Scientist: How does a binder grip a surface that mixes charged side chains, exposed backbone and small hydrophobic patches? That is the problem posed by UPF0102 protein SAMN06265361_102114, from Thermoactinomycetaceae.

The target is: MNRDRRQTVGRIGEEAAARLLMKKGYRILDRNWRSKLGEIDIVASQGELLVIVEVRTTTGNHFGAGMESVDYRKQQKVRRLATQYAQMHHRLGCPQRIDVMSVLLSRDLTPVRIDHIEGAF

The starting 74-residue minibinder is: MLTQRQRIALRNAIQLMRLLSEGLKNGPEKIPKDEVIVDALNVLYRLGASKSERKAMRRKIYAAFGEKDEFDDQ

Backbone model:
Amino acid sequence: MNRDRRQTVGRIGEEAAARLLMKKGYRILDRNWRSKLGEIDIVASQGELLVIVEVRTTTGNHFGAGMESVDYRKQQKVRRLATQYAQMHHRLGCPQRIDVMSVLLSRDLTPVRIDHIEGAF
Amino acid sequence: MLTQRQRIALRNAIQLMRLLSEGLKNGPEKIPKDEVIVDALNVLYRLGASKSERKAMRRKIYAAFGEKDEFDDQ
């Protein structure tokens, strides 16, 4: 799968994750928020709770493909990004939660499973 | 056996201890204030602290850094 197809897969997965969050009553605050440190896939809120979401998208029928843990270095980067987002948007006073949403797409790029792991790290 | 909420709170507390330990080794100016605030408030939130209790703790943390709580009205 070339780079353009991976970007398309990622975009579809993020859209599916955002739709599920909205269906669950979250408010989407930002998507693909970037800084020099990196990128946050989705920023949402649930009441006063600021929710930072890392979206992982896979294709095919491989069971458990979305259950892979985020490695420690990536976890620390996401934590730093979450803090940076909160500072820049005046939300350091709000509680935070970092979630992982694993999206499995069929070969036709249709979402067939989304696992939402609250407080993953 | 710990609940999910308790496990997350413990994880945040361990991270807070690591941040503070780095400050003890490298100097207090190396303590990342904003990350300390986030982790401390998350621990309290996960343990069921009220909004007023979390606000009081936030004020204490800012005071420890010699700063005013910029979110006093939140």

Colleague: Structures and outcomes here are computed, not measured, with each effect inferred by comparing modelled interfaces.

Scientist: What does D39T+L41G do in the binder's second helix? Asp39 has no stable partner, and Leu41 rests on target Gly93.

Colleague: Predicted affinity is much higher, and both edits carry forward. Neither new residue makes a lasting target contact, so the contacts don't explain the gain or show which edit matters.

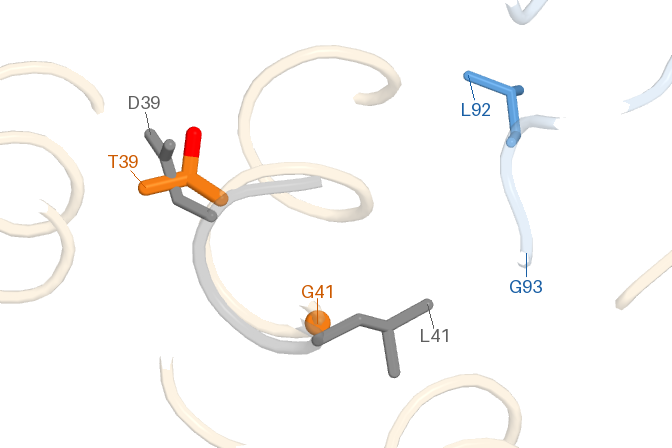
D39T+L41G near target Leu92 and Gly93, with old side chains gray, new ones orange and target residues blue. The close-ups each come from a single predicted structure, whose polar contacts are dashed; the text follows the consensus of the predictions, so the two can differ.

Scientist: And Y45I+R54Y? Tyr45 in helix 2 lies against target Leu49 and Pro95, while Arg54 in helix 3 forms a salt bridge with target Glu48.

Colleague: This mutant has far lower predicted affinity than the best design so far and is dropped. It cannot be placed reliably on the target. Losing the broad aromatic ring, the charge pair or both may be responsible.

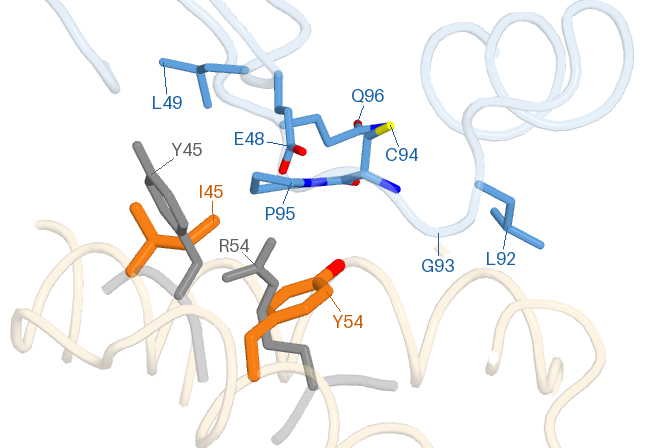
Y45I+R54Y with target Glu48, Leu49 and Pro95.

Scientist: What about R18K in helix 1, where Arg18 grazes target Tyr72 and Gln76?

Colleague: Predicted affinity is essentially unchanged, so arginine stays. Lysine just brushes target Tyr72, suggesting a peripheral position where either positive side chain serves.

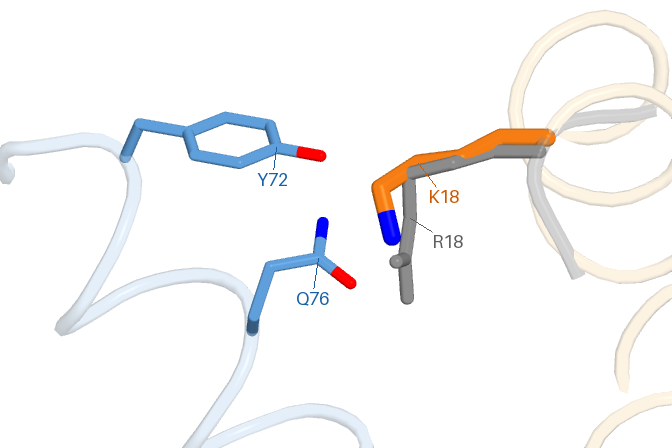
R18K with target Tyr72 and Gln76.

Scientist: Take Q15E+R54H. Gln15 in helix 1 hydrogen-bonds to target Gln76 and touches target Arg79; Arg54 pairs with target Glu48.

Colleague: Predicted affinity is much lower, and neither edit is kept. No trustworthy binding arrangement emerges. Two polar interactions are altered together, and either might account for the loss.

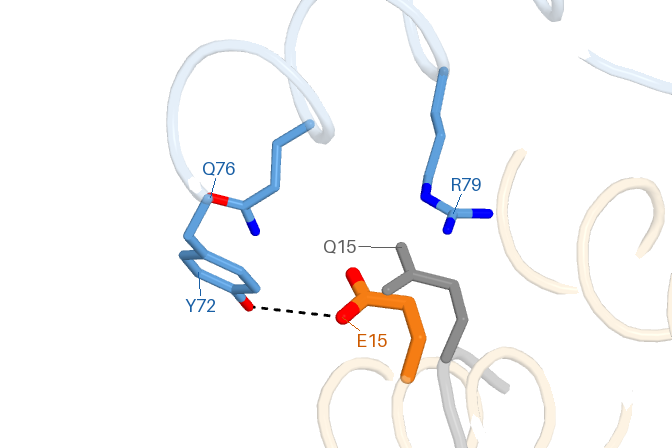
Q15E with target Tyr72, Gln76 and Arg79.

Scientist: How does R11M+R18Y fare? Arg11 in helix 1 hydrogen-bonds to the target's Gly119 backbone and leans on its Phe121, while Arg18 skims its Tyr72 and Gln76.

Colleague: It is rejected, with far lower predicted affinity. Met11 still meets target Phe121, Tyr18 rests on target Gln76, and binder Gln74 reaches the backbone of target His90 and Gly93. Methionine cannot supply arginine's hydrogen bond, a plausible cost, though Tyr18 may contribute.

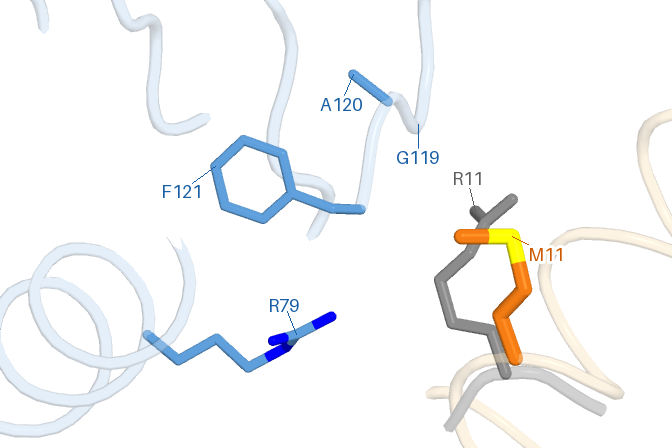
R11M with target Gly119 and Phe121.

Scientist: And E35L alone? Glu35 in helix 2 sits against target Arg80 and Thr83.

Colleague: Predicted affinity is lower, so glutamate remains. Leucine touches target Arg79 instead. This arginine-rich target helix probably prefers a polar neighbour to a hydrocarbon.

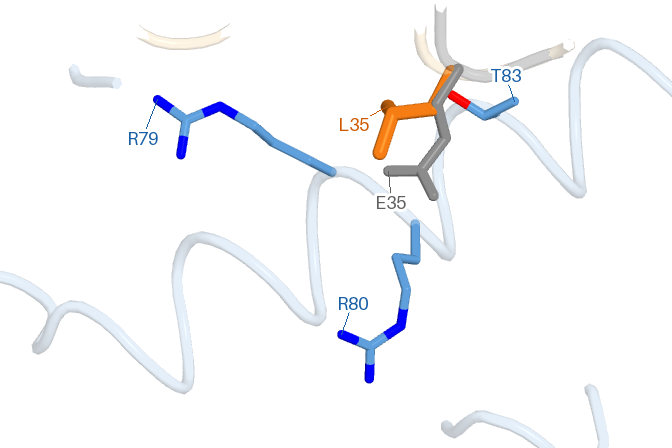
E35L with target Arg79, Arg80 and Thr83.

Scientist: Asn42 in helix 2 nestles against target Gln96 and hydrogen-bonds to its backbone. What happens with N42Y?

Colleague: Much lower predicted affinity rules it out. Tyrosine contacts target Gln96 and Arg97 but loses the backbone bond, and a new hydrogen bond from binder Asn12 to target Arg79 doesn't compensate. A compact polar group seems to fit this spot better than a bulky ring.

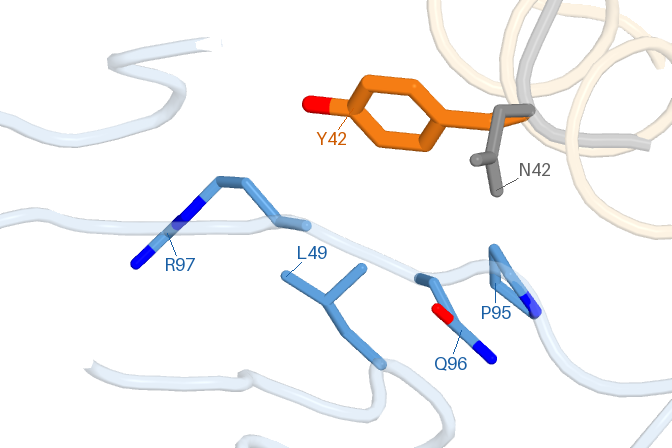
N42Y with target Gln96 and Arg97.

Scientist: What of V38N+F71Y? Val38 in helix 2 touches target Gln96, and Phe71 in the binder's tail lies on target His90 and Leu92.

Colleague: Predicted affinity hardly moves, and the pair is set aside. Asn38 hydrogen-bonds to the target's Thr83, Gln96 and Gly93 backbone, while Tyr71 has no settled contact. The added bonds may only repay the cost of stripping water from polar groups.

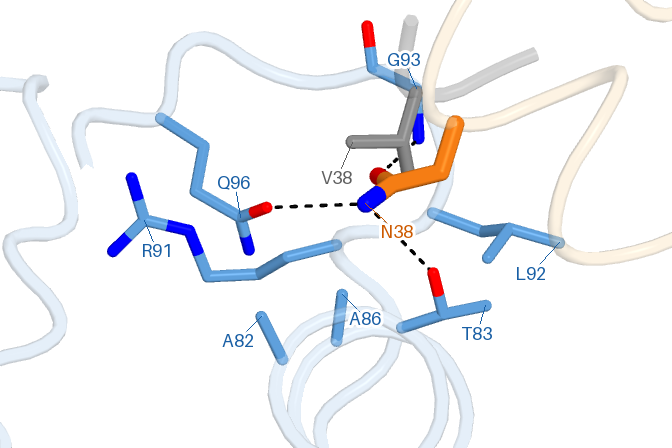
V38N with target Thr83, Gly93 and Gln96.

Scientist: And D34Q+V38T? Asp34, also in helix 2, touches target Leu92, and Val38 meets target Gln96.

Colleague: Predicted affinity is far lower, so both are discarded. Each new residue keeps the same partner, though binder Arg58 leaves target Gly93. Those contacts hardly explain so large a loss.

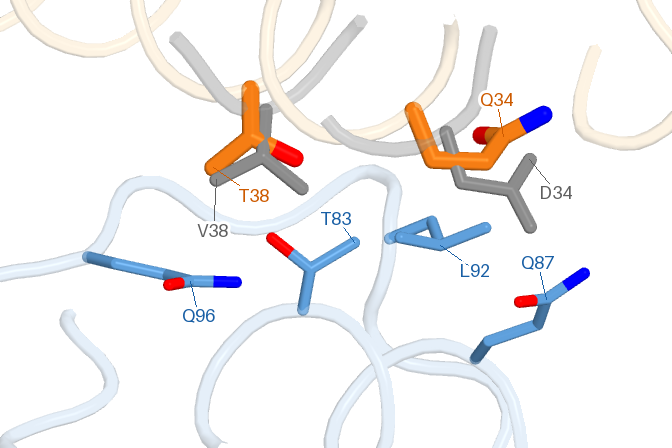
D34Q+V38T with target Leu92 and Gln96.

Scientist: How about D34N+F71Y? Both old residues touch target Leu92, and Phe71 also reaches target His90.

Colleague: Higher predicted affinity makes this the best design so far. Those contacts persist, and binder Gln74 now hydrogen-bonds to the backbone of target His90 and Gly93 and touches target Arg91. A neutral amide may sit more comfortably beside the target's leucine than a charge does, but the edits aren't separated here.

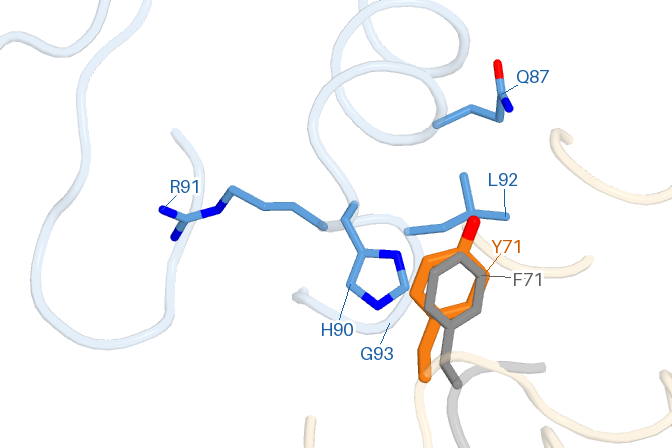
F71Y with target His90, Arg91 and Leu92.

Scientist: Then what does Y71E do, with Tyr71 resting on target His90 and Leu92?

Colleague: It leaves predicted affinity about level, and tyrosine stays. Glu71 finds no regular partner, and binder Gln74 loses its backbone bonds, so these tail contacts appear to contribute little.

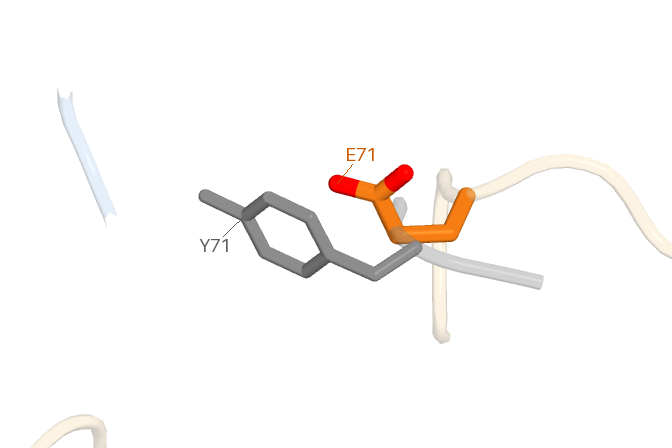
Y71E, with the old binder laid onto the new pose and no target residue close enough to draw.

Scientist: Consider N34D+A64L. Asn34 touches target Leu92, while Ala64 in helix 3 has no consistent target contact.

Colleague: Predicted affinity comes out lower, and the mutant is dropped. Asp34 keeps that contact and adds a hydrogen bond to target Gln87, Leu64 stays unengaged, and binder Gln74 loses its backbone bonds. This fits a preference for asparagine at 34, although Leu64 could also matter.

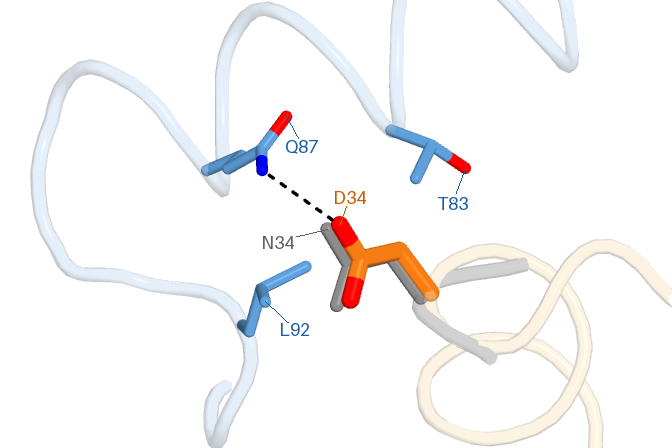
N34D with target Thr83, Gln87 and Leu92.

Scientist: What about R46F? Arg46 in helix 2 lies against target Arg97, which is also positive.

Colleague: Predicted affinity is higher, and Phe46 joins the best design so far. Its ring contacts target Leu49 and Arg97, and binder Ile8 now reaches that arginine too. The edit probably relieves charge repulsion while covering hydrophobic surface.

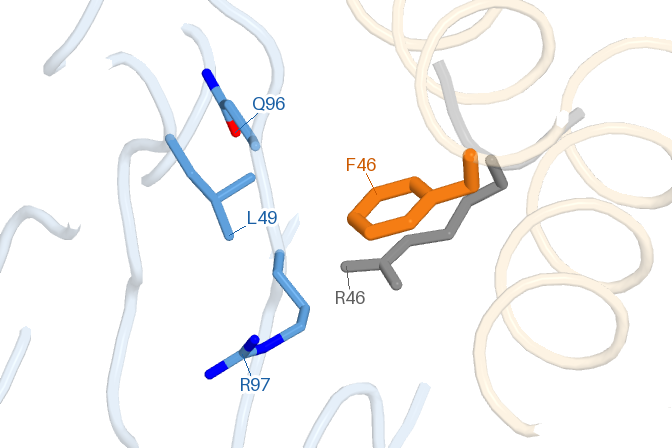
R46F with target Leu49, Gln96 and Arg97.

Scientist: And V38M+N42D? Both old residues touch target Gln96, with Asn42 bonded to its backbone.

Colleague: The pair gives much lower predicted affinity and isn't kept. Asp42 retains a backbone bond and Met38 adds target Ala86 and Leu92, but binder Phe46 loses target Leu49. Extra bulk at 38 or a partly buried charge at 42 may unsettle the fit.

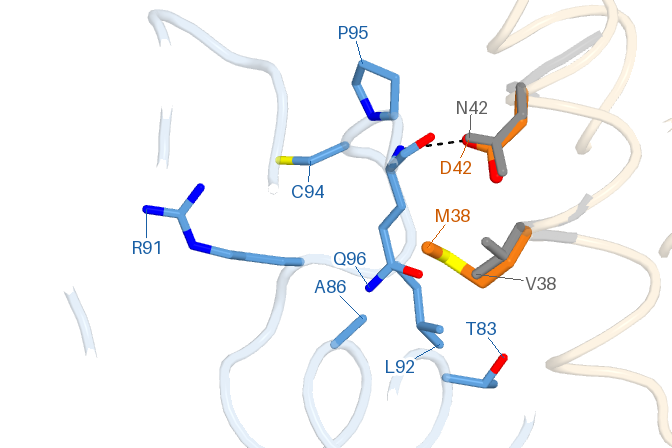
V38M+N42D with target Ala86, Leu92 and Gln96.

Scientist: What does Y71E do with Phe46 present? Tyr71 still lies on target His90 and Leu92.

Colleague: Again predicted affinity is similar, and tyrosine is retained. Glu71 only skims target Leu92 and Gly93, and binder Gln74 gives up its backbone bonds, which again suggests they are dispensable.

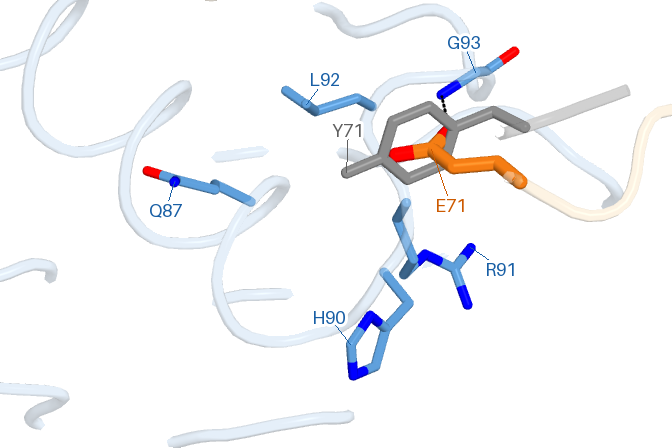
Y71E with target His90, Leu92 and Gly93.

Scientist: How does R54A+Y71L compare? Arg54 pairs with target Glu48, and Tyr71 touches target His90 and Leu92.

Colleague: Predicted affinity holds steady, and neither edit is adopted. Leu71 touches target Leu92. Ala54 makes no lasting contact, but binder Lys51 takes over the salt bridge to target Glu48, which may cushion the loss of arginine.

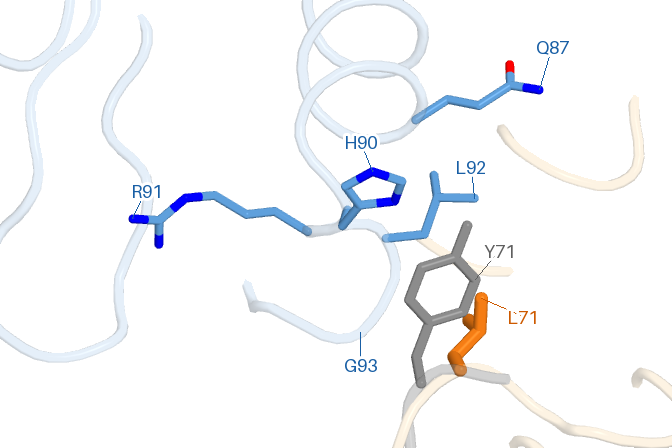
Y71L with target His90 and Leu92.

Scientist: And E35R+E70P? Glu35 rests on target Thr83, and Glu70 in the tail grazes target His90.

Colleague: There is no clear change in predicted affinity, so both glutamates stay. Pro70 has no stable partner, while Arg35 lies along target Arg79, Arg80 and Thr83. Its wider contact may offset repulsion from target Arg79.

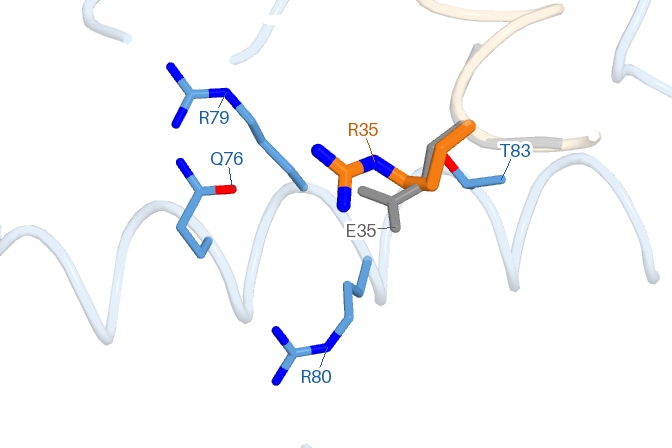
E35R with target Arg79, Arg80 and Thr83.

Scientist: What follows from Y45I+F46D? Tyr45 spans target Glu48, Leu49 and Pro95, and Phe46 covers target Leu49 and Arg97.

Colleague: Predicted affinity is far lower, so the rings remain. Ile45 reaches only target Pro95, Asp46 makes no sustained contact, and binder Arg54 loses its salt bridge. Uncovering target Leu49 is a likely cost, and aspartate doesn't pair with target Arg97 despite the opposite charge.

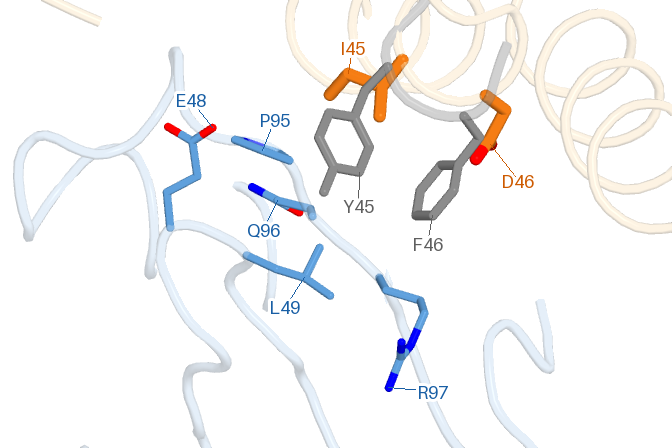
Y45I+F46D with target Leu49, Pro95 and Arg97.

Scientist: And E35Q+Q74D? Glu35 touches target Thr83. The binder's terminal Gln74 bonds to the backbone of target His90 and Gly93 and lies against target Arg91, Gly93 and Cys94.

Colleague: Predicted affinity is about the same, and the edits aren't carried forward. Gln35 keeps target Thr83, while Asp74 disengages. Position 35 apparently needs no negative charge, and the tail's grip seems optional.

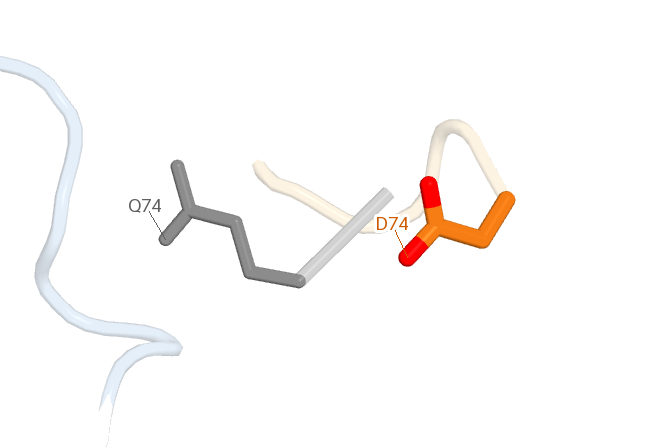
Q74D, with the old binder overlaid on the new pose and no target residue near enough to draw.

Scientist: Which design is best overall?

Colleague: The one carrying D34N+D39T+L41G+R46F+F71Y, with a confidently modelled interface and much higher predicted affinity than the start.

Its sequence is: MLTQRQRIALRNAIQLMRLLSEGLKNGPEKIPKNEVIVTAGNVLYFLGASKSERKAMRRKIYAAFGEKDEYDDQ

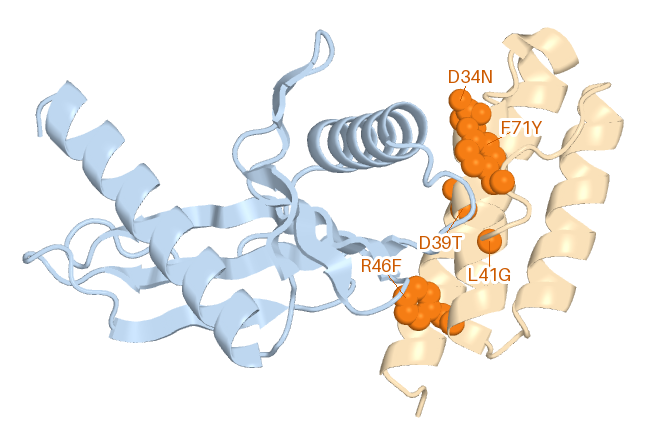
The final complex, with the target pale blue, the binder pale orange and side chains that differ from the start as orange spheres.

Scientist: So what does this target want from a binder?

Colleague: The predictions favor a second helix with aromatic Tyr45 and Phe46 over the target's Leu49, Pro95 and Arg97, compact Val38 and Asn42 at its Gln96, and neutral Asn34 beside its Leu92. They also favor Thr39 with Gly41, for reasons the contacts don't reveal. Helix 1 supplies hydrogen bonds from Arg11 to the target's Gly119 backbone and from Gln15 to its Gln76, and a positive side chain near target Glu48 seems useful. Many of these preferences rest on paired edits, whereas those for Asn42 and Phe46 have support from single ones.

The predictions argue against arginine at 46, tyrosine at 42, leucine in place of a polar residue at 35, and removing both rings at 45 and 46. The binder's tail tolerates considerable change, and extra contacts, there or elsewhere, don't by themselves mean higher predicted affinity.